The binder covered a mixed surface of a cupin domain-containing protein from Streptosporangiales, where strands, loops and a short stretch of helix presented charged side chains, exposed backbone and hydrophobic patches. All structures and outcomes reported here were computed rather than measured, and remain plausible but untested predictions.

The target had the sequence: MTPPPGRPAPHGTAPQTPIDLFASFIHLGQDGTIHTGGRSGDPDTGGWRVSTFHARTDADVHAGHWQVHPEAEQVVCCLIGKMRLYLRPRGPGRREEEVTLTAGTAAVVPRGRWHRLELDTPCTIMTVTQPRGSRLEGPPLGSASPAAR

The starting design, a helical minibinder of 91 residues, was: SSREERRAMKFAEEIRRKIARMLREGASAREMKREVARVIYRLEREARRLERELARAGSDEEYRRVAARLFEVLQKLYGLYNLLELLDMMQ

Predicted structure:
């Protein structure tokens, strides 16, 4: 189909409703497709997921728990604010590794590495994760103590 | 604004305390997720209602009033989405 002279053909480029990043995940399919899903609903999480959220307190980043993502590396971006990323020691006698993230910076969490976040300020955070198989480890809900291993 | 954010934080803390109590009383991750999802459902309905009211606001005063209420509801939702993600990883 050919549009009238003076305008390019609109093929596959129809305007979209803007995505609310804080209410939606963006899913990056392995075949190159992109779709969105609600944060309250869809459990089908094959492939990469972009998650953007506000974190006002340590509870919003689950600071009392270690997390692990076994499928792939994870990018953790600080868009606004200041926070610390901790990587759990890899063996006896080793210390936690700490990365400070300020606005405009990011870190890569190696696949299978247990990690946690703590806030220095309220933050806006974006992660790119393959969430399949992710787990938590730490105290019962409502505890403020981070897990030490 | 700051006031709406503080109210949303207090709301989120109340929900987290309820979920922690459920866990202490032996609730499953599924039961806790269902409770959070119930609250999310009500708030999402309220957000959609407020969005329609905002689109139909007939004065600057009405617009500002509805926008403030919508902002507060959205802040509550964002906190609950974070909590729901935590509960998903407990399985």
């Amino acid at each position: 189909m050919t549009p009238p002279p003076g305008r390019p053909a609109p093929h596959g480029t129809a305007p979209q409703t803007p995505i609310d990043l804080f209410a939606s995940f963006i899913h990056l399919g392995q075949d190159g497709t992109i779709h969105t899903g609600g944060r309250s609903g869809d459990p089908d999480t094959g492939g990469w997921r972009v998650s953007t959220f506000h974190a006002r307190t340590d509870a919003d980043v689950h600071a009392g728990h270690w997390q692990v993502h076994p499928e792939a590396e994870q990018v953790v971006c600080c868009l606004i604010g200041k926070m610390r990323l901790y990587l759990r020691p890899r063996g006896p006698g080793r210390r936690e590794e700490e990365v400070t993230l300020t606005a405009g910076t990011a870190a890569v969490v190696p696949r299978g590495r247990w990690h946690r976040l703590e806030l220095d300020t309220p933050c806006t955070i974006m992660t790119v994760t393959q969430p399949r198989g992710s787990r938590l480890e730490g105290p019962p809900l409502g505890s403020a103590s981070p897990a030490a291993r | 604004s700051s006031r709406e954010e503080r109210r949303a934080m207090k709301f989120a803390e109340e929900i987290r305390r309820k979920i922690a109590r459920m866990l202490r009383e032996g609730a499953s991750a599924r039961e806790m997720k269902r409770e959070v999802a119930r609250v999310i459902y009500r708030l999402e309905r309220e957000a959609r209602r407020l969005e329609r009211e905002l689109a139909r606001a007939g004065s600057d005063e009405e617009y500002r009033r509805v926008a403030a209420r919508l902002f507060e509801v959205l802040q509550k939702l964002y906190g609950l989405y974070n909590l729901l993600e935590l509960l998903d990883m407990m399985q």

Helix 3 of the binder initially supplied most of the interface, from Gln75 to Met89. Helix 1 met the target's Arg56, Ala59, Asp60 and Leu141, while helix 2 rested against its Ser40. Each step made one swap in the parent, the best design up to that point, and was compared with it.

The predicted effect of Y78F on binding was detrimental. Tyr78, on binder helix 3, had lain against the target's Phe22 and His54, but the variant could not be placed reliably. Since phenylalanine lacks only the hydroxyl, that group probably contributed a polar interaction. The starting design remained the parent.

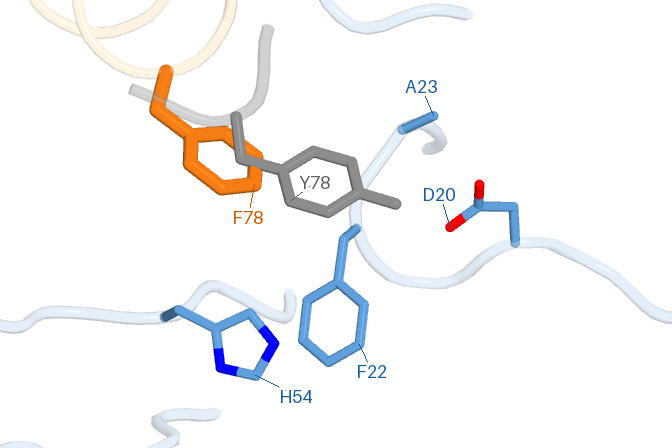
Y78F beside target Asp20, Phe22, Ala23 and His54, with the old side chain in gray, the new in orange and target residues in blue. Dashes in these pictures mark polar contacts in a single prediction; the text counts only contacts that most of the models share.

With L87A, modelled engagement of the target fell sharply, and the swap was discarded. Leu87 of helix 3 had only grazed the target's Leu141, yet alanine left no dependable binding arrangement. So slight a contact did not explain the loss; the leucine may have supported the binder's own helical packing.

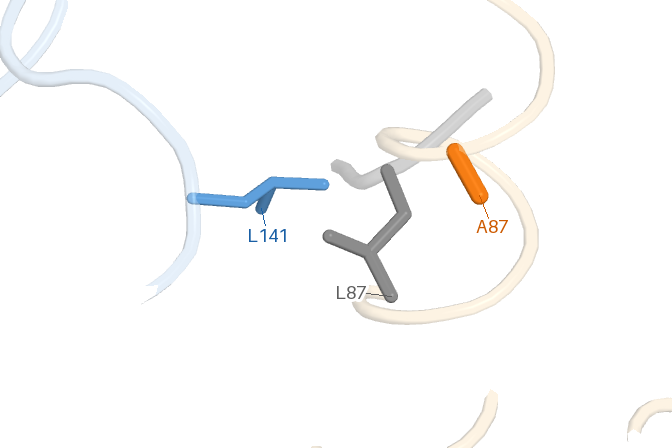
L87A and target Leu141.

Were L23E adopted, the predictions indicated, the target would be held much more tightly. Leu23 of helix 1 had made marginal contact with target Pro140 and Leu141, whereas glutamate settled against both and formed a hydrogen bond to the Leu141 backbone. It probably suited this loop because its methylene groups can pack while its carboxylate accepts a bond from a backbone amide. L23E was carried forward.

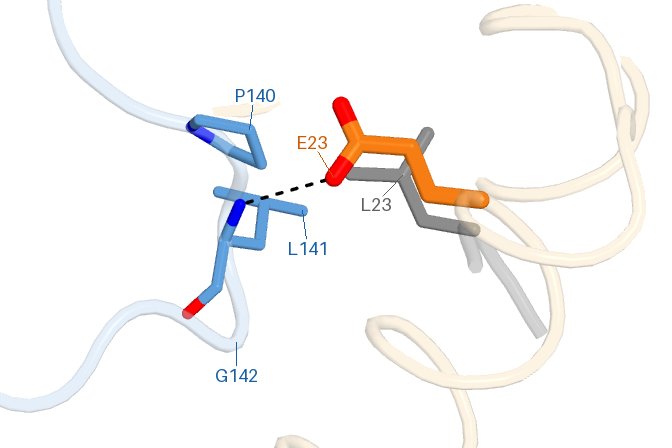
L23E beside target Pro140, Leu141 and Gly142.

As for D88R, the binder was predicted to bind better. Asp88 of helix 3 had no lasting partner on the target, but arginine hydrogen-bonded to the backbone of target Arg39, Ser40 and Gly41. Its length and its ability to donate bonds to carbonyls apparently outweighed the loss of binder Asn82's packing on target Phe53 and binder Glu85's salt bridge with target Arg39. The parent now carried L23E/D88R.

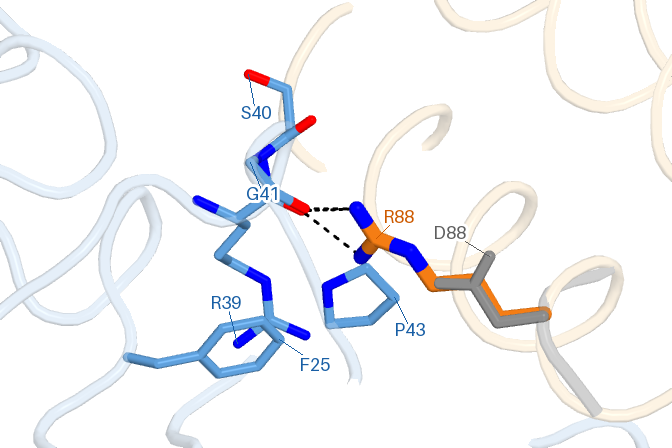
D88R among target Phe25, Arg39, Ser40, Gly41 and Pro43.

The computed effect of L74K was neutral. Leu74 of helix 3 had made no persistent contact, and lysine merely brushed the target's Asp20, apparently too lightly for the opposite charges to help. Although binder Asn82 regained its contact with target Phe53, the parent was kept.

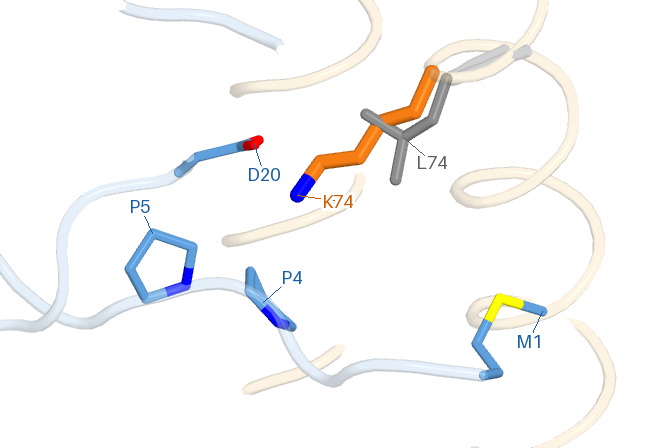
L74K with target Met1, Pro4, Pro5 and Asp20.

Under I19R, predicted engagement dropped far below that of the parent. Ile19 of helix 1 had only just reached the target's Leu141, and the arginine variant yielded no trustworthy complex. A long, charged side chain may have disrupted hydrophobic packing within the binder, though the contacts could not establish this. Isoleucine was retained.

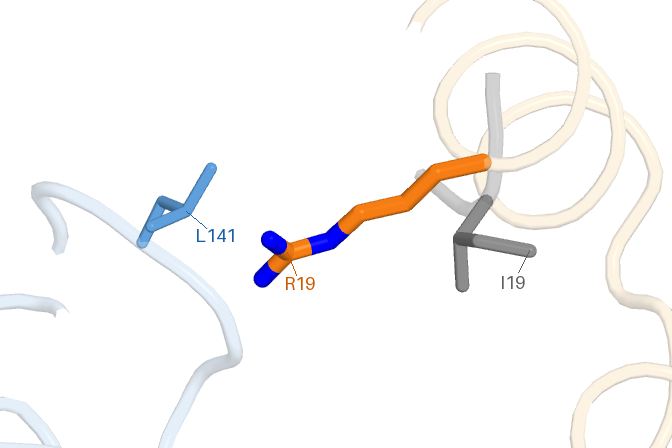
I19R and target Leu141.

With L86F in place, the target was expected to be held about equally tightly. Leu86 of helix 3 had nestled against target His62, Leu136 and Leu141; phenylalanine kept these partners and added His65. However, binder Met89 lost contact with target Gln67, and binder Met90 with target Leu141, suggesting that the larger ring gained at its neighbors' expense. The swap was not taken up.

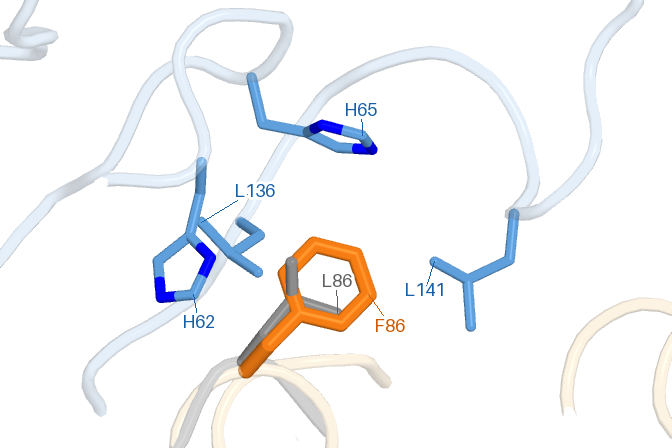
L86F among target His62, His65, Leu136 and Leu141.

As for E51Q, the modelled binder bound about as well as before. Neither glutamate nor glutamine at this helix 2 position engaged the target steadily, so removing the charge presumably mattered little. The parent was unchanged.

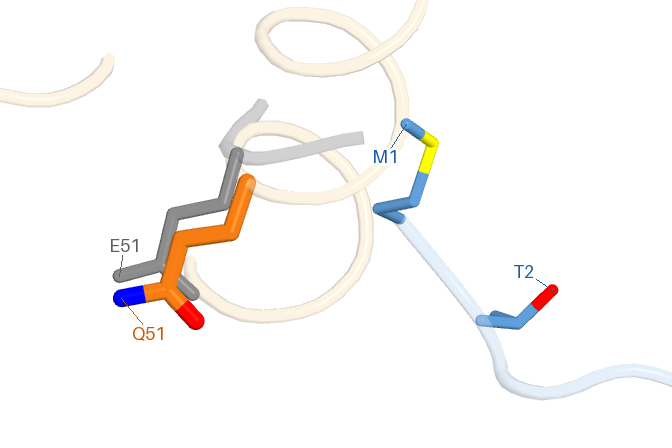
E51Q with target Met1 and Thr2.

The effect of E85D on predicted binding was neutral. Glu85 of helix 3 had rested on target Phe25 and paired with Arg49, whereas the shorter aspartate formed a salt bridge with target Arg39 instead. Binder Asn82 gained contacts with target Arg39 and Phe53, and binder Glu5 with target Arg56. The exchanges seemingly balanced, and glutamate stayed.

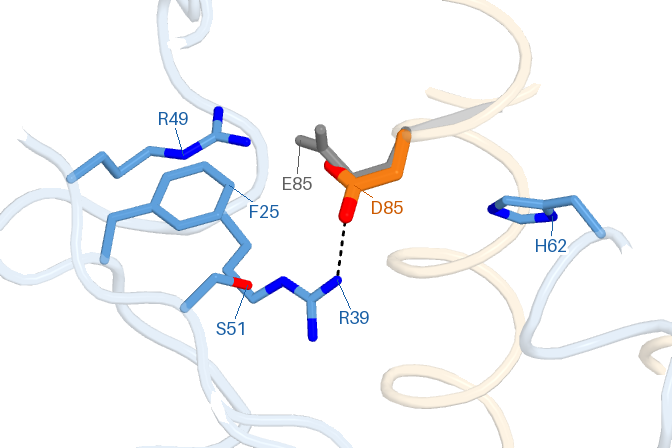
E85D among target Phe25, Arg39, Arg49, Ser51 and His62.

After R6Y, computed engagement was comparable to the parent's. This position, early in helix 1, had no stable target contact with either side chain. Binder Met9 lost its packing against target Arg56 at no evident cost, and the swap was set aside.

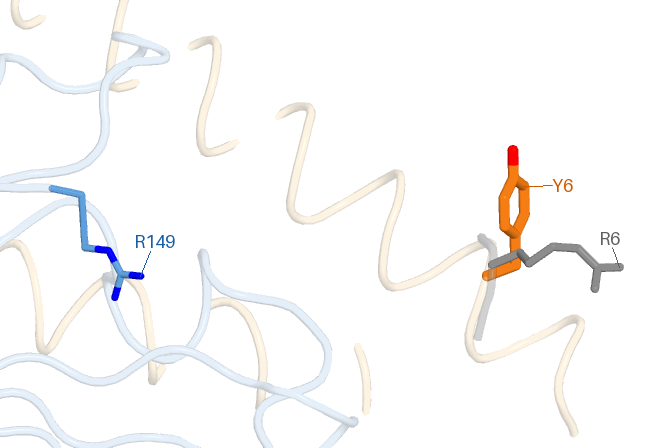
R6Y and target Arg149.

Had M9E been adopted, the predicted hold on the target would have been much the same. Met9 of helix 1 had lain along target Arg56, which glutamate scarcely reached despite its complementary charge. Hydrogen bonds from binder Arg16 to the target's Ala59 backbone and from binder Tyr78 to target Asp20 also disappeared. The contacts did not explain why these losses were tolerated.

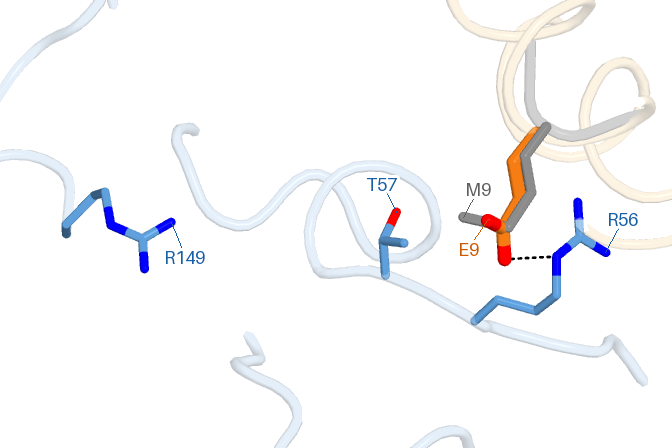
M9E with target Arg56, Thr57 and Arg149.

In the case of E23R, the binder ended up with poorer predicted binding. Arginine on helix 1 only skimmed target Pro140 and Leu141 and lacked glutamate's backbone hydrogen bond. Binder Tyr78 also lost its bond to target Asp20, and binder Met89 its contact with target Gln67. Together with the original leucine, this suggested that the site favored a hydrogen-bond acceptor, and Glu23 was kept.

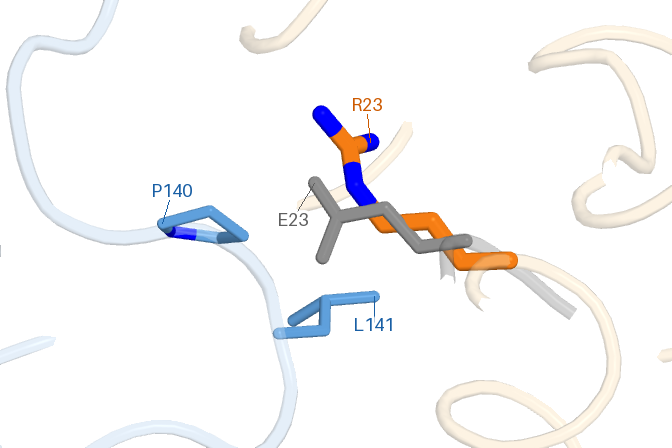
E23R beside target Pro140 and Leu141.

The modelled effect of E51D was neutral. Like glutamate and glutamine, aspartate found no regular target partner from this part of helix 2, consistent with a tolerant position outside the interface. Binder Tyr78 lost its hydrogen bond to target Asp20 without a clear penalty, and the parent stood.

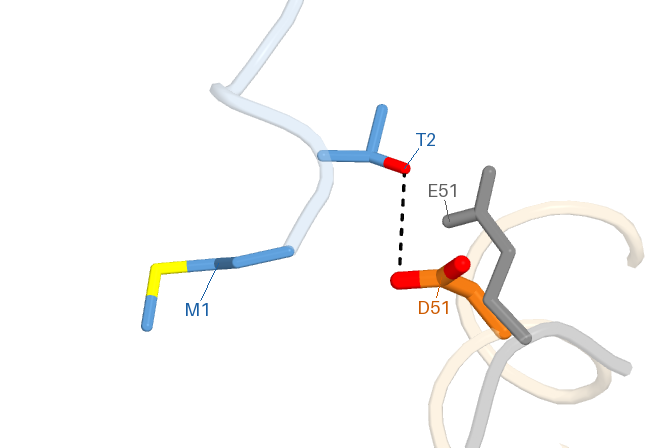
E51D with target Met1 and Thr2.

With R88L, predicted engagement was reduced relative to the parent. Leucine on helix 3 could not reproduce arginine's hydrogen bonds to the backbone of target Arg39, Ser40 and Gly41, and made no sustained contact in their place. This probably accounted for the decline, and the swap was rejected.

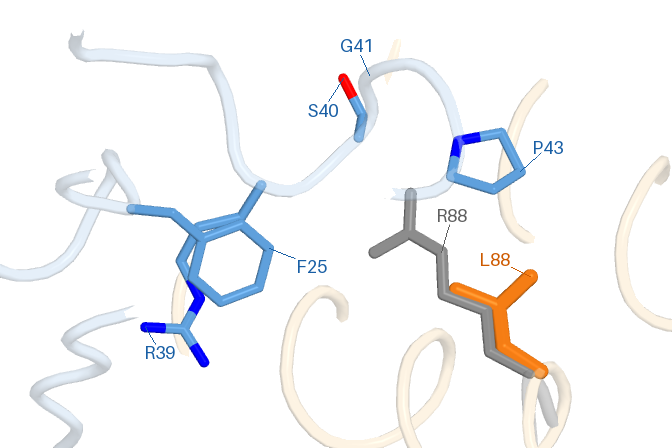
R88L among target Phe25, Arg39, Ser40, Gly41 and Pro43.

If M89S were adopted, the target was expected to be held far more weakly. Met89, near the end of helix 3, had spread across target Gln67, Ser134, Arg135 and Leu136, with a hydrogen bond between its own backbone and that of Leu136. Serine kept only the packing against Leu136. The long, flexible methionine probably both filled this surface and positioned the backbone, and it was retained.

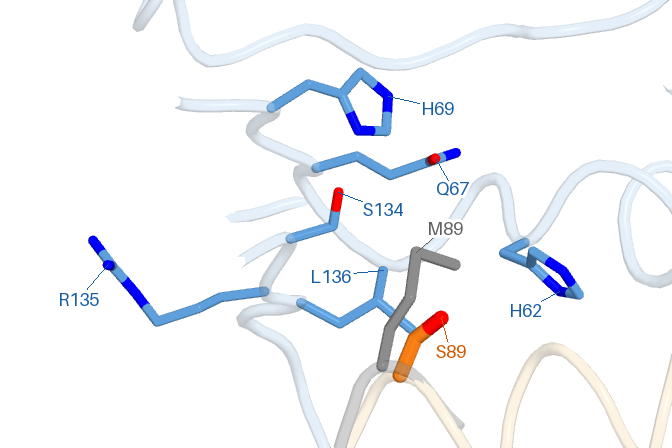
M89S among target His62, Gln67, His69, Ser134, Arg135 and Leu136.

As for R88I, the binder was computed to bind worse. Isoleucine on helix 3 gave up the bonds to the target's Arg39–Gly41 backbone and found no steady replacement, while binder Glu44 lost its hydrogen bond to target Ser40. As with leucine, an aliphatic side chain seemed poorly matched to exposed peptide groups. Arg88 remained.

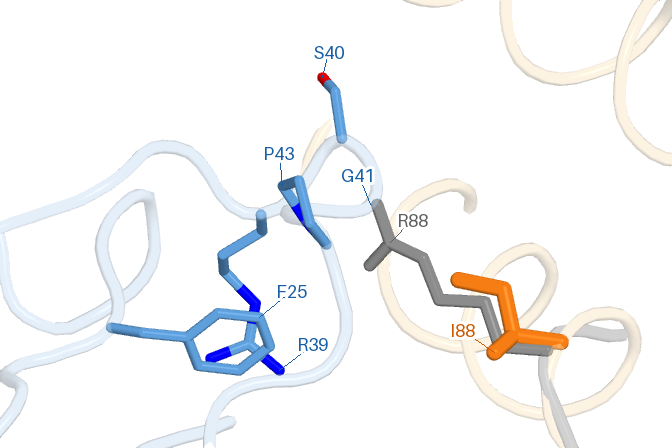
R88I among target Phe25, Arg39, Ser40, Gly41 and Pro43.

The predicted effect of R88Y was unfavorable. Tyrosine on helix 3 did reach the target loop, lying against Gly41, Asp42 and Pro43 and hydrogen-bonding to the Asp42 backbone. Binder Asn82 and Glu85 recovered their respective contacts with target Phe53 and Arg39, but hydrogen bonds were lost between binder Glu44 and target Ser40 and between binder Asn82 and target Asp60. Contact farther along the loop apparently could not replace arginine's bonds to Arg39–Gly41, so the parent was kept.

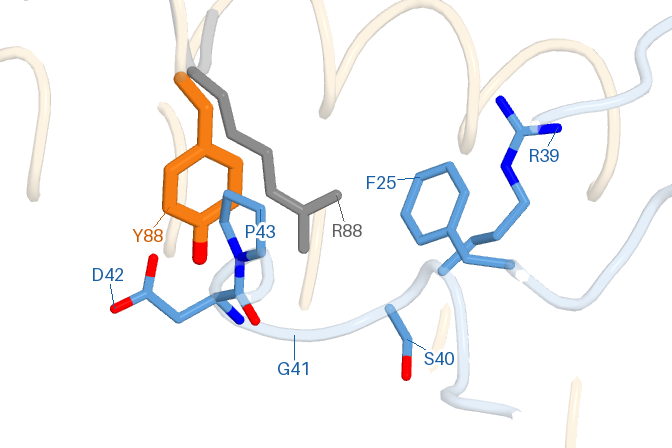
R88Y among target Phe25, Arg39, Ser40, Gly41, Asp42 and Pro43.

With A37L, modelled engagement improved over the parent. Ala37 of helix 2 had made no consistent target contact, whereas leucine reached the target's Ser40. The added bulk probably filled space beside the loop already engaged by binder Arg88. A37L joined L23E/D88R in the parent.

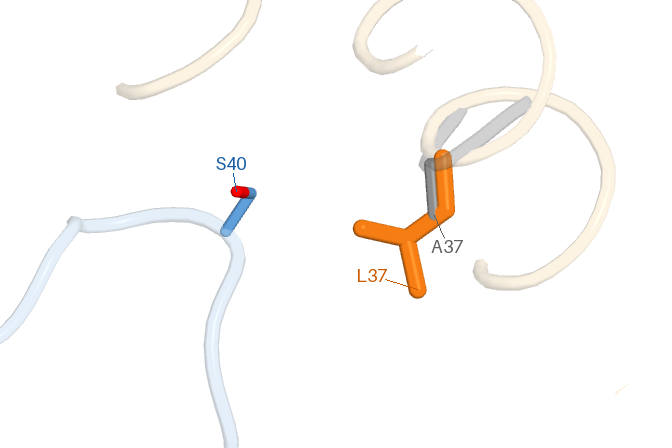
A37L beside target Ser40.

Were L84A adopted, the computed hold on the target would be weaker. Leu84 of helix 3 had lightly touched target Arg39 and Ser40, and alanine maintained neither contact. Binder Tyr41 and Tyr81 gained packing on target Ser40, but binder Glu85 parted from target Phe25. Binder Arg88 also lost its bonds to the target's Arg39 and Gly41 backbone and lay near the like-charged target Arg49. Leu84, which may therefore have kept its neighbors in position, was retained.

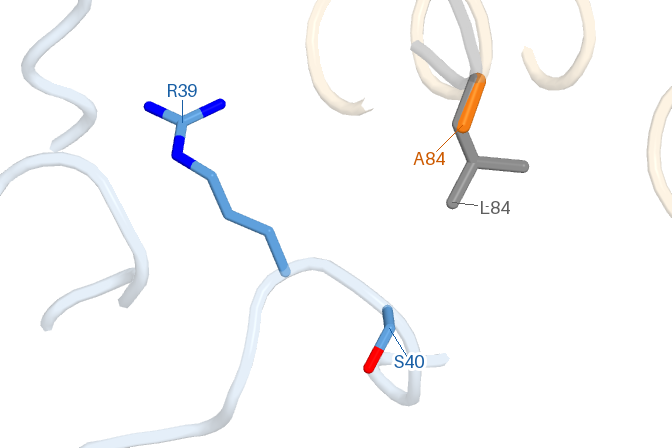
L84A beside target Arg39 and Ser40.

The best design overall was L23E/A37L/D88R, which had a confidently modelled interface and was predicted to bind far better than the start. Its sequence was: SSREERRAMKFAEEIRRKIARMEREGASAREMKREVLRVIYRLEREARRLERELARAGSDEEYRRVAARLFEVLQKLYGLYNLLELLRMMQ

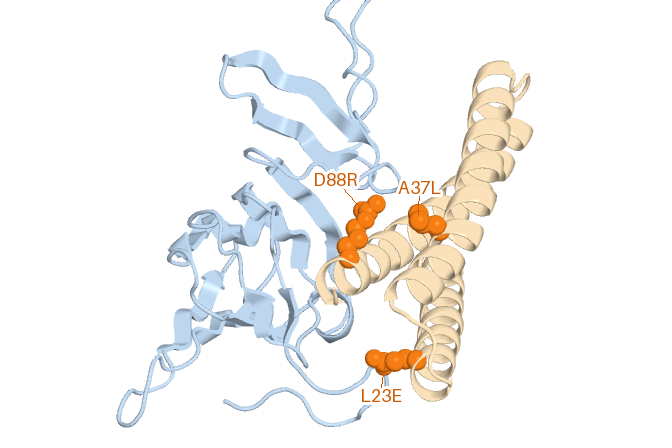
The whole final complex, with the target in pale blue, the binder in pale orange and side chains that differ from the start as orange spheres.

The predictions favored a binder whose helix 3 carried the interface: tyrosine at 78 against target Asp20 and Phe22, an acidic residue at 85 for target Arg49 or Arg39, leucine or phenylalanine at 86, and a long methionine at 89 across the surface around target Leu136. Exposed target backbone was best met by glutamate at binder position 23, for Leu141, and arginine at 88, for the Arg39–Gly41 loop, with leucine at 37 adding packing on that loop. Binder positions 6, 9, 51 and 74 tolerated the swaps tried. The changes to avoid in the binder were removing the hydroxyl at 78, placing arginine at 19 or 23, substituting aliphatic or aromatic residues at 88, and shrinking Leu84, Leu87 or Met89. Hydrophobic bulk at 19, 84 and 87 was favored even though those residues scarcely met the target.